Substitutions in a nanobody against a topoisomerase zinc finger domain

A tyrosine sits in a loop at the binding site, offering both an aromatic ring and a hydroxyl group to an approaching protein. It belongs to the target, a topoisomerase DNA-binding C4 zinc finger domain-containing protein from Eubacteriales.

Target sequence: MNEFIREGWQDCDNCGKEYLVRKVKYPITDSAHTINCPYCYAIVGKVPKGTDDYDLLTKEEMLRRQEDYNSRPECPECGKKMVIREGYSKFWGCSNFPTCNGSRKIQE

Starting nanobody: QVQLVESGGGLVQAGGSLRLSCAASGSIFGLNYMGWYRQAPGKQRELVAVIRRDGRTGYADSVEGRSTISSDNAKNTVYLQLSSLKPEDTAVYYCNAVEVDFVNPYELIHYWGQGTQVTVSS

Predicted complex (target, then binder):
């Protein structure tokens, strides 16, 4: 019987700390494996063979990712977030490149 | 944001070996996985190997048994060891890092290095 892995905030049965589970895709078939509490490393689930996997985050890591995301400018062409890319020099490029080729110069 | 710098490419005889390196810097804590792709002239960029933060690896069929991906977390560096090289392995090899979009985790943001040329002579 396959165990279901629940997405969202959950408490670790071993250490009691709350962590977030997010489903993600792996670009190639991965073997069956365990997933572990990001705080105490106790096994909290089993993932069957496949391309689905899970990102397990502490509250601190979630806040760090949120702050980084919020710091990124929006693409002037499509509104999606931009990321730093390097051509002749560094610039903000659309995260949806090459479908969208919006860009911004890095200020300051 | 993530910067990737590849090294280790070059000219090698068929049957030989090379070790490619990719140093990552910047905001690396949000990365889901890193890996290597390659692109031969006139062909599409294709996956070679991937490595997860916990060390789990995956390989494309074309290189399985002839390549090893590994990482040195202290140096934020990923390696691709290529062995038993063939002329068809000639390509530009690109280091890749993947960030899961914060709002929609099904959307992936790819970071690429500039590439390193591997040329295998017969």
């Amino acid at each position: 019987m396959n165990e279901f892995i629940r997405e969202g905030w959950q408490d670790c049965d071993n250490c009691g700390k709350e962590y977030l589970v997010r489903k993600v895709k792996y670009p190639i078939t991965d073997s069956a494996h365990t997933i572990n509490c990001p705080y105490c490393y106790a096994i909290v689930g089993k993932v069957p063979k496949g391309t689905d996997d899970y990102d397990l985050l502490t509250k601190e890591e979630m806040l760090r990712r949120q702050e980084d995301y919020n710091s990124r400018p929006e693409c002037p062409e499509c509104g999606k977030k931009m990321v730093i890319r390097e051509g002749y020099s560094k610039f903000w490029g659309c995260s949806n490149f090459p479908t969208c080729n919006g860009s911004r110069k890095i200020q300051e | 944001q993530v910067q990737l710098v590849e090294s280790g490419g070059g000219l090698v005889q068929a049957g030989g070996s090379l070790r490619l390196s990719c140093a990552a810097s910047g905001s690396i804590f949000g990365l889901n996985y890193m890996g290597w792709y390659r692109q031969a002239p006139g062909k599409q960029r294709e996956l070679v190997a991937v490595i997860r933060r916990d060390g789990r690896t995956g390989y494309a069929d074309s290189v399985e048994g002839r390549s090893t991906i590994s990482s040195d977390n202290a140096k934020n560096t990923v390696y691709l060891q290529l062995s038993s090289l063939k002329p068809e392995d000639t390509a530009v090899y690109y280091c890749n890092a993947v960030e899961v979009d914060f709002v929609n985790p099904y959307e992936l943001i790819h970071y690429w290095g500039q590439g390193t040329q591997v040329t295998v002579s017969s």

Numbering is sequential along each chain and follows no antibody scheme. Every structure and outcome here is a computed view of the interface, not a laboratory measurement. Each mutant is made from the best design so far, and its substitutions are carried forward only where stated.

The first substitution is E99→D in CDR3, where the glutamate forms a salt bridge with target R72 and lies near target D68. The mutant is predicted to hold the target more loosely than the starting design does. The aspartate pairs with target R65 instead and approaches the like charge of target D55, suggesting that the longer reach of glutamate matters.

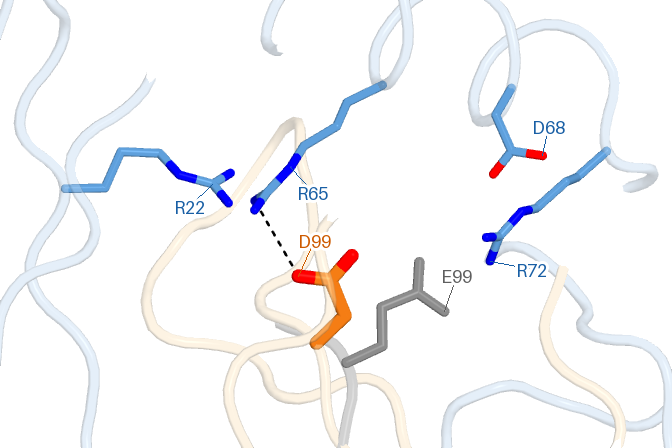
E99→D, with the old side chain in gray, the new one in orange and target R22, R65, D68 and R72 in blue. Dashes in these pictures mark polar contacts in a single prediction; a bond that most other predictions lack is treated as absent in the text.

L108→Q replaces a CDR3 leucine that has no consistent contact with the target. Predicted binding improves, and Q108 is carried forward. The glutamine hydrogen-bonds to the backbone of target K25, as binder N32 now does too. Its amide probably satisfies a backbone group that leucine cannot.

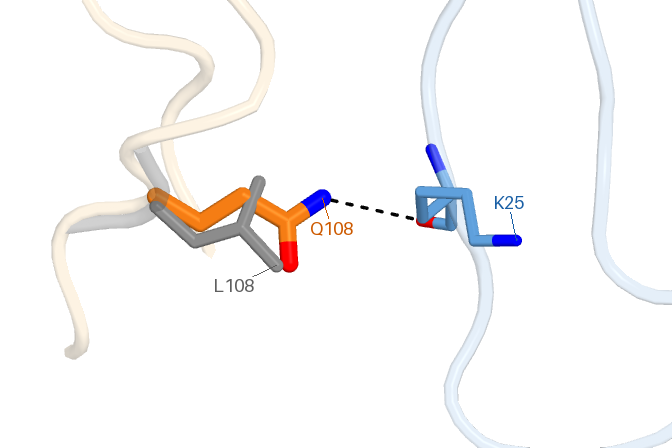
L108→Q beside target K25.

N32→M + R52→H alters two loops. In CDR1, N32 touches target V24 and bonds to the K25 backbone; in CDR2, R52 lies against target Y26 and pairs with target D30 and D53. The predicted effect is neutral. The methionine contacts target V24 and D55, while the histidine only grazes target D53. New packing may offset the lost polar contacts, but the two effects cannot be separated.

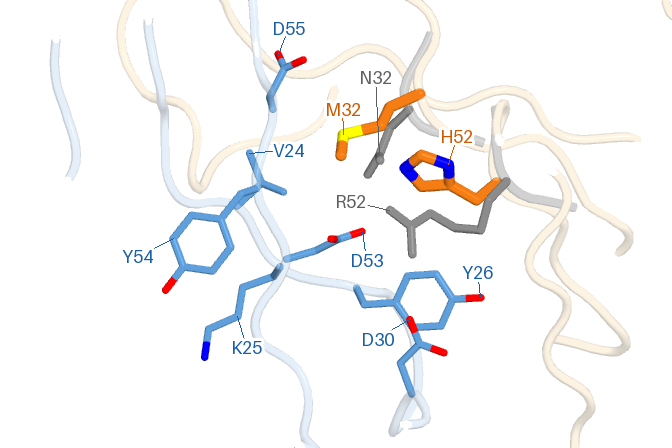
N32→M + R52→H with target V24, K25, Y26, D30, D53 and D55.

Y33→L changes a CDR1 tyrosine that rests on target Y26 and P27. Against the best design so far, the mutant is predicted to be worse. Leucine reaches both residues, but binder N32 loses its backbone bond. A flat ring may fit this tyrosine and proline surface better than a branched chain.

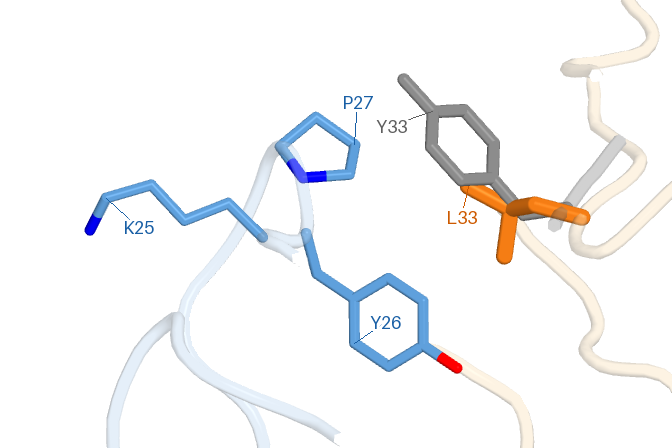
Y33→L with target K25, Y26 and P27.

N32→R + Y33→N replaces that ring along with the asparagine that meets target V24 and K25. The modelled hold is looser. Arginine still touches target V24 but makes no bond to K25, and the new asparagine reaches target Y26 without P27. Either loss could contribute.

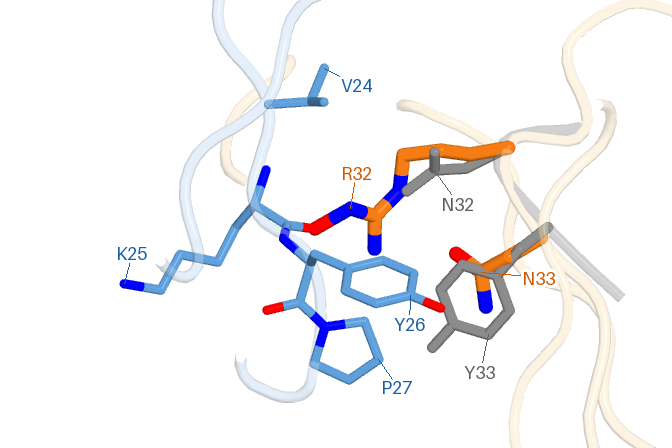
N32→R + Y33→N with target V24, K25, Y26 and P27.

R53→G + R56→S removes two CDR2 arginines. R53 lies near the like charge of target R65, while R56 forms salt bridges with target D30 and D53 and hydrogen-bonds to target H33. Predicted binding deteriorates sharply. Glycine finds no lasting partner, and serine just brushes target D30. The lost salt bridges probably outweigh any relief from repulsion.

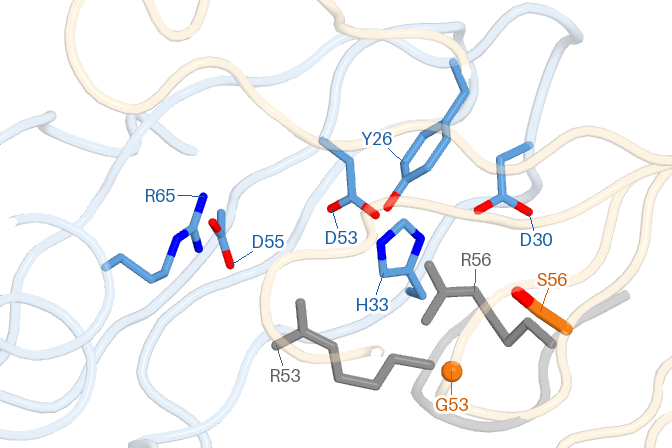
R53→G + R56→S with target D30, H33, D53 and R65.

L31→I changes a CDR1 residue with no regular target contact. The computed effect is neutral. Isoleucine also stays clear of the target, which likely explains the tolerance, although a few contacts shift elsewhere.

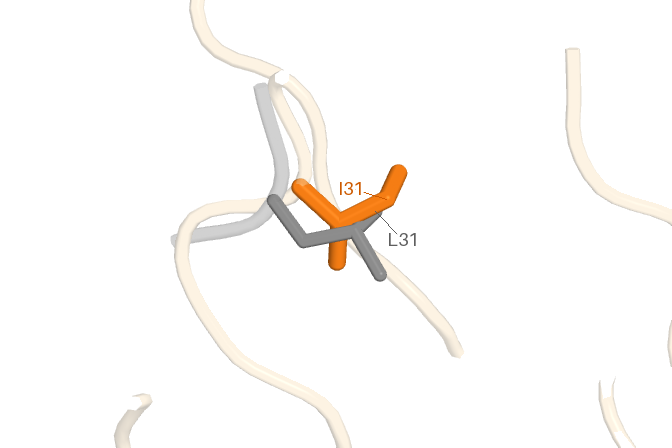
L31→I, with no target residue near enough to draw.

I109→V shortens a CDR3 side chain that lies against target V83 and S95. The prediction is worse than for the best design so far. Valine scarcely reaches either residue, and binder R52 loses its salt bridge to target D53. The extra carbon of isoleucine seems to be needed to fill this space.

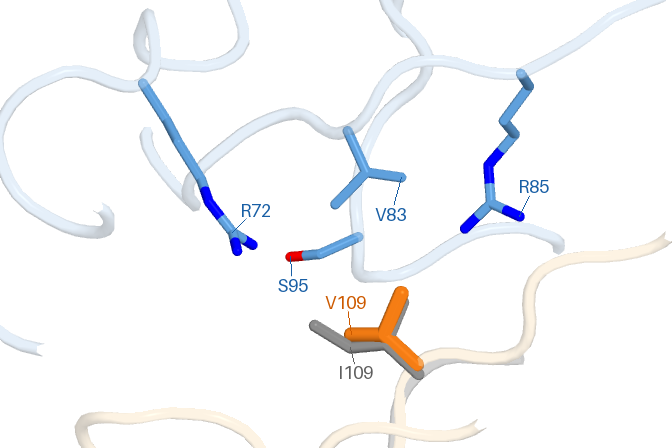
I109→V with target R72, V83, R85 and S95.

V100→A trims a CDR3 residue in contact with target V24. The mutant is expected to hold on about as tightly as the best design so far. Alanine keeps the contact, and binder Y106 gains others with target V24 and D52, perhaps compensating for the lost bulk.

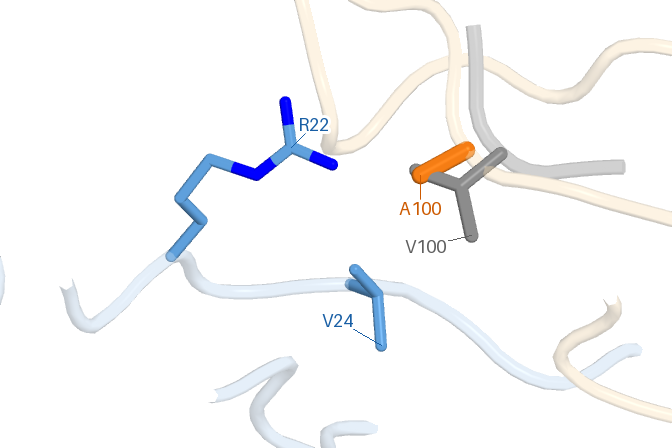
V100→A with target R22 and V24.

In D101→Y + V103→D, both in CDR3, the original aspartate bonds through its backbone to target R22, and the valine rests on target Y69. Predicted binding deteriorates. The tyrosine meets target Y69 and K81 but lacks the backbone bond, while the new aspartate hardly reaches Y69. Both the missing bond and the exchange of a nonpolar contact for a charge are plausible costs.

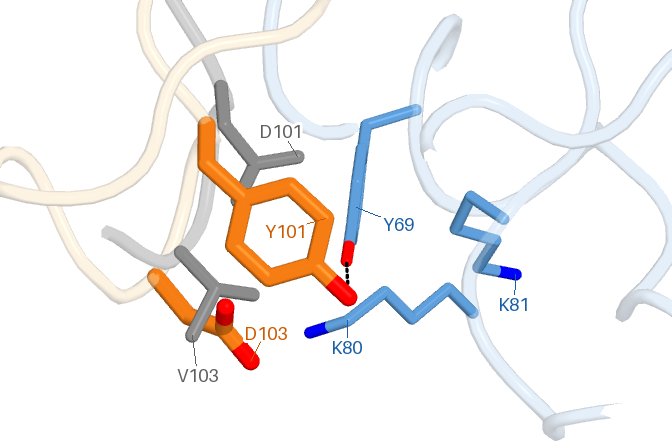
D101→Y + V103→D with target Y69, K80 and K81.

D101→W + Y106→D changes the same aspartate and a CDR3 tyrosine that lies along target K23 and K25. The computed effect is unfavorable. Tryptophan keeps the bond to target R22 and touches target Y69, R72 and K81, but binder D106 makes no stable contact. An acid might seem suited to two lysines, yet their long hydrocarbon stems may be better served by a ring. The bulk of tryptophan could also be responsible.

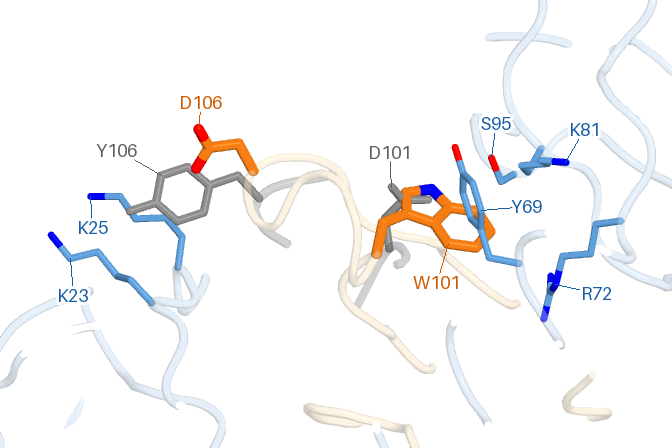
D101→W + Y106→D with target K23, K25, Y69, R72 and K81.

F102→V replaces a CDR3 phenylalanine that lies against the target helix at M62, R65, Q66 and Y69 and bonds through its backbone to target R22. The mutant is predicted to be worse. Valine retains the other helix contacts but loses target M62 and the backbone bond, probably because it is too short to span this surface.

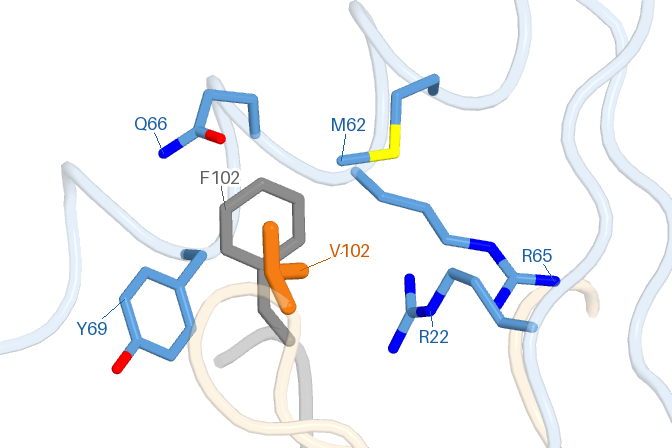
F102→V with target R22, M62, R65, Q66 and Y69.

R56→I changes only the arginine that engages target D30, H33 and D53. The modelled hold is far looser. Isoleucine touches target D30 but offers neither a charge nor a side-chain hydrogen bond. This suggests that losing R56 could by itself account for the earlier result with R53→G + R56→S.

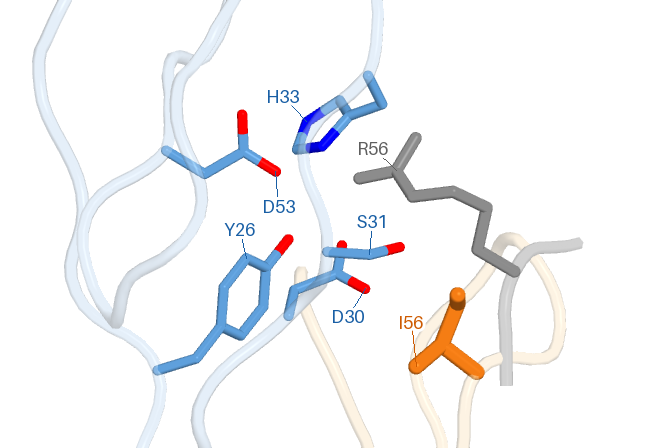
R56→I with target Y26, D30, H33 and D53.

G58→D + D101→G alters a CDR2 glycine that grazes target I28 and the CDR3 aspartate whose backbone bonds to target R22. Predicted binding improves, and both substitutions join Q108 in the best design so far. Binder D58 hydrogen-bonds to target Y26 and fits against Y26 and I28, apparently outweighing the nearby negative charge of target D30. Binder G101 keeps the backbone bond, which needs no side chain. This mutant alone cannot divide the credit.

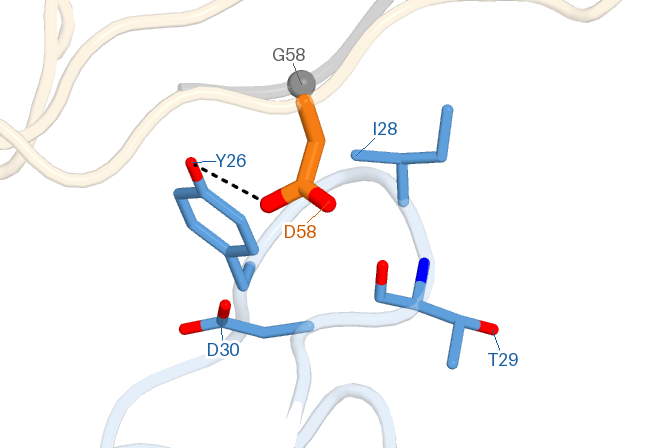
G58→D with target Y26, I28, T29 and D30.

F102→K puts a flexible, charged chain in place of the ring on the target helix. The computed effect is strongly unfavorable. Lysine touches target M62 and Q66 but loses R65, Y69 and the bond to R22. Like valine, it lacks a broad face, and its charge is probably unwelcome near the target's arginines.

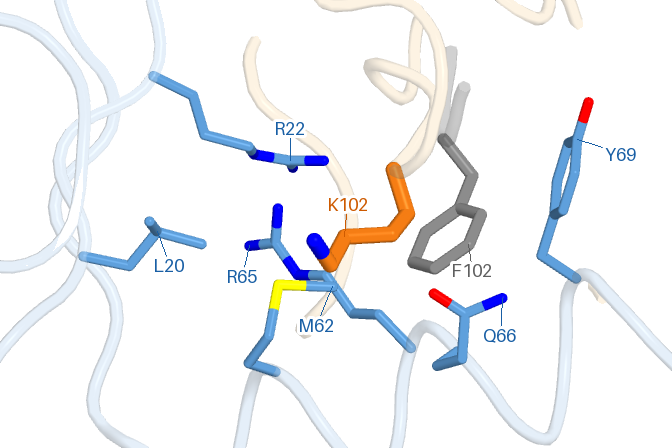
F102→K with target R22, M62, R65, Q66 and Y69.

I109→T returns to the isoleucine beside target V83 and S95. Compared with the best design so far, the prediction is worse. Threonine keeps only the V83 contact, which again points to a need for a larger nonpolar side chain.

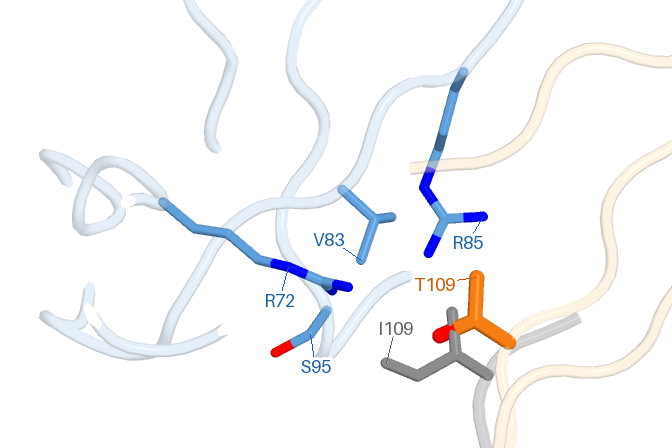
I109→T with target R72, V83, R85 and S95.

R56→S + I109→T combines that substitution with removal of the arginine bridging target D30 and D53. The binder is predicted to hold on far more loosely. Serine has no persistent contact, threonine only skims target V83 and I84, and binder Q1 loses its bond to the target I84 backbone. Two separate parts of the interface appear to weaken together.

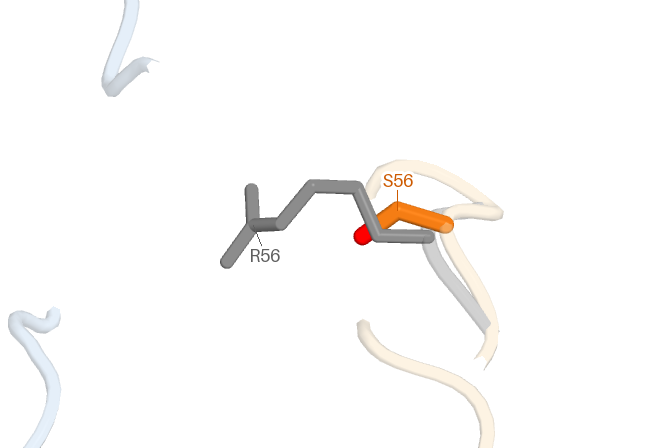
R56→S, with the old binder laid onto the new pose and no target residue near enough to draw.

D58→G removes the aspartate that bonds to target Y26, leaving binder G101 in place. Predicted binding deteriorates. Glycine loses the Y26 contacts and retains only a faint touch on target I28. Because this reversal isolates position 58, it shows that the aspartate contributes to the prediction in its own right.

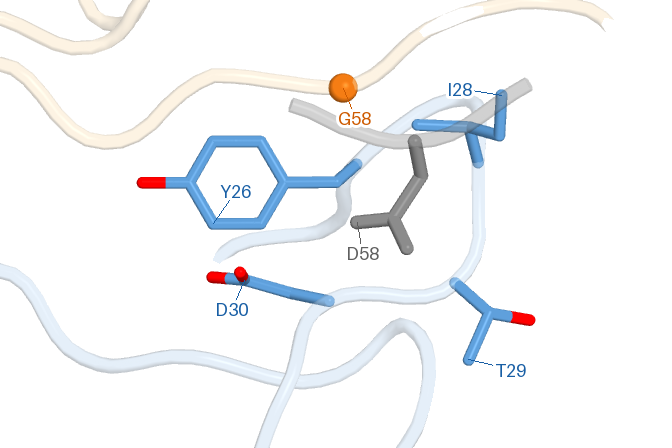
D58→G with target Y26, I28, T29 and D30.

I109→K + Y111→H changes two CDR3 residues that both rest on target V83. The computed effect is strongly unfavorable. Lysine shifts to target I84 and bonds to its backbone, histidine finds no steady partner, and binder Q1 loses its own bond to that backbone. The new hydrogen bond seems a poor exchange for the nonpolar cover over target V83.

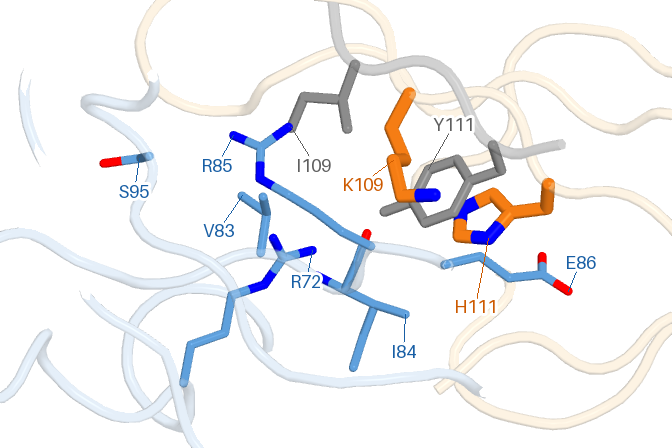
I109→K + Y111→H with target V83, I84, R85 and S95.

The best design overall carries G58→D + D101→G + L108→Q. It is predicted to bind far better than the starting nanobody, although confidence in its modelled interface is only moderate.

Final sequence: QVQLVESGGGLVQAGGSLRLSCAASGSIFGLNYMGWYRQAPGKQRELVAVIRRDGRTDYADSVEGRSTISSDNAKNTVYLQLSSLKPEDTAVYYCNAVEVGFVNPYEQIHYWGQGTQVTVSS

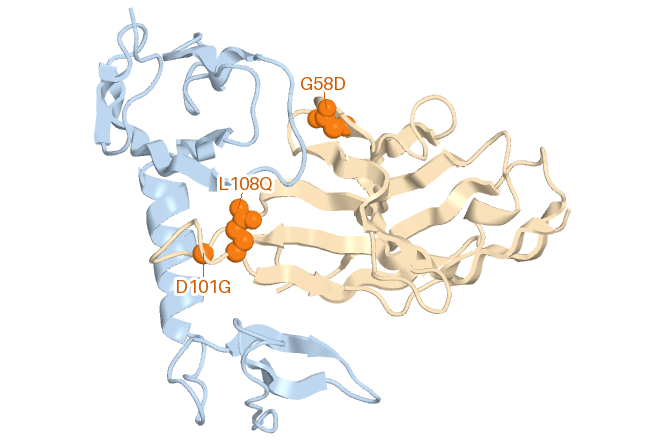
The whole final complex, with the target in pale blue, the binder in pale orange and the side chains that differ from the start as orange spheres.

For this target, the predictions favor a binder with an arginine at position 56 to meet target D30, H33 and D53, and a phenylalanine at 102 to span the target helix. They favor isoleucine at 109 against target V83 and S95, possibly helped by the tyrosine at 111. Around target K25, Y26 and P27, they prefer tyrosine at binder position 33 and hydrogen-bonding side chains at 58 and 108, namely aspartate and glutamine. At 99, glutamate serves better than aspartate, apparently by reaching target R72.

Binder positions 31 and 100 tolerate the conservative substitutions tried, and 101 accepts glycine, whereas large rings there appear only in double mutants that fare worse. Above all, the predictions argue against removing the arginine at 56, and against shrinking or adding charge to the nonpolar side chains at 102 and 109.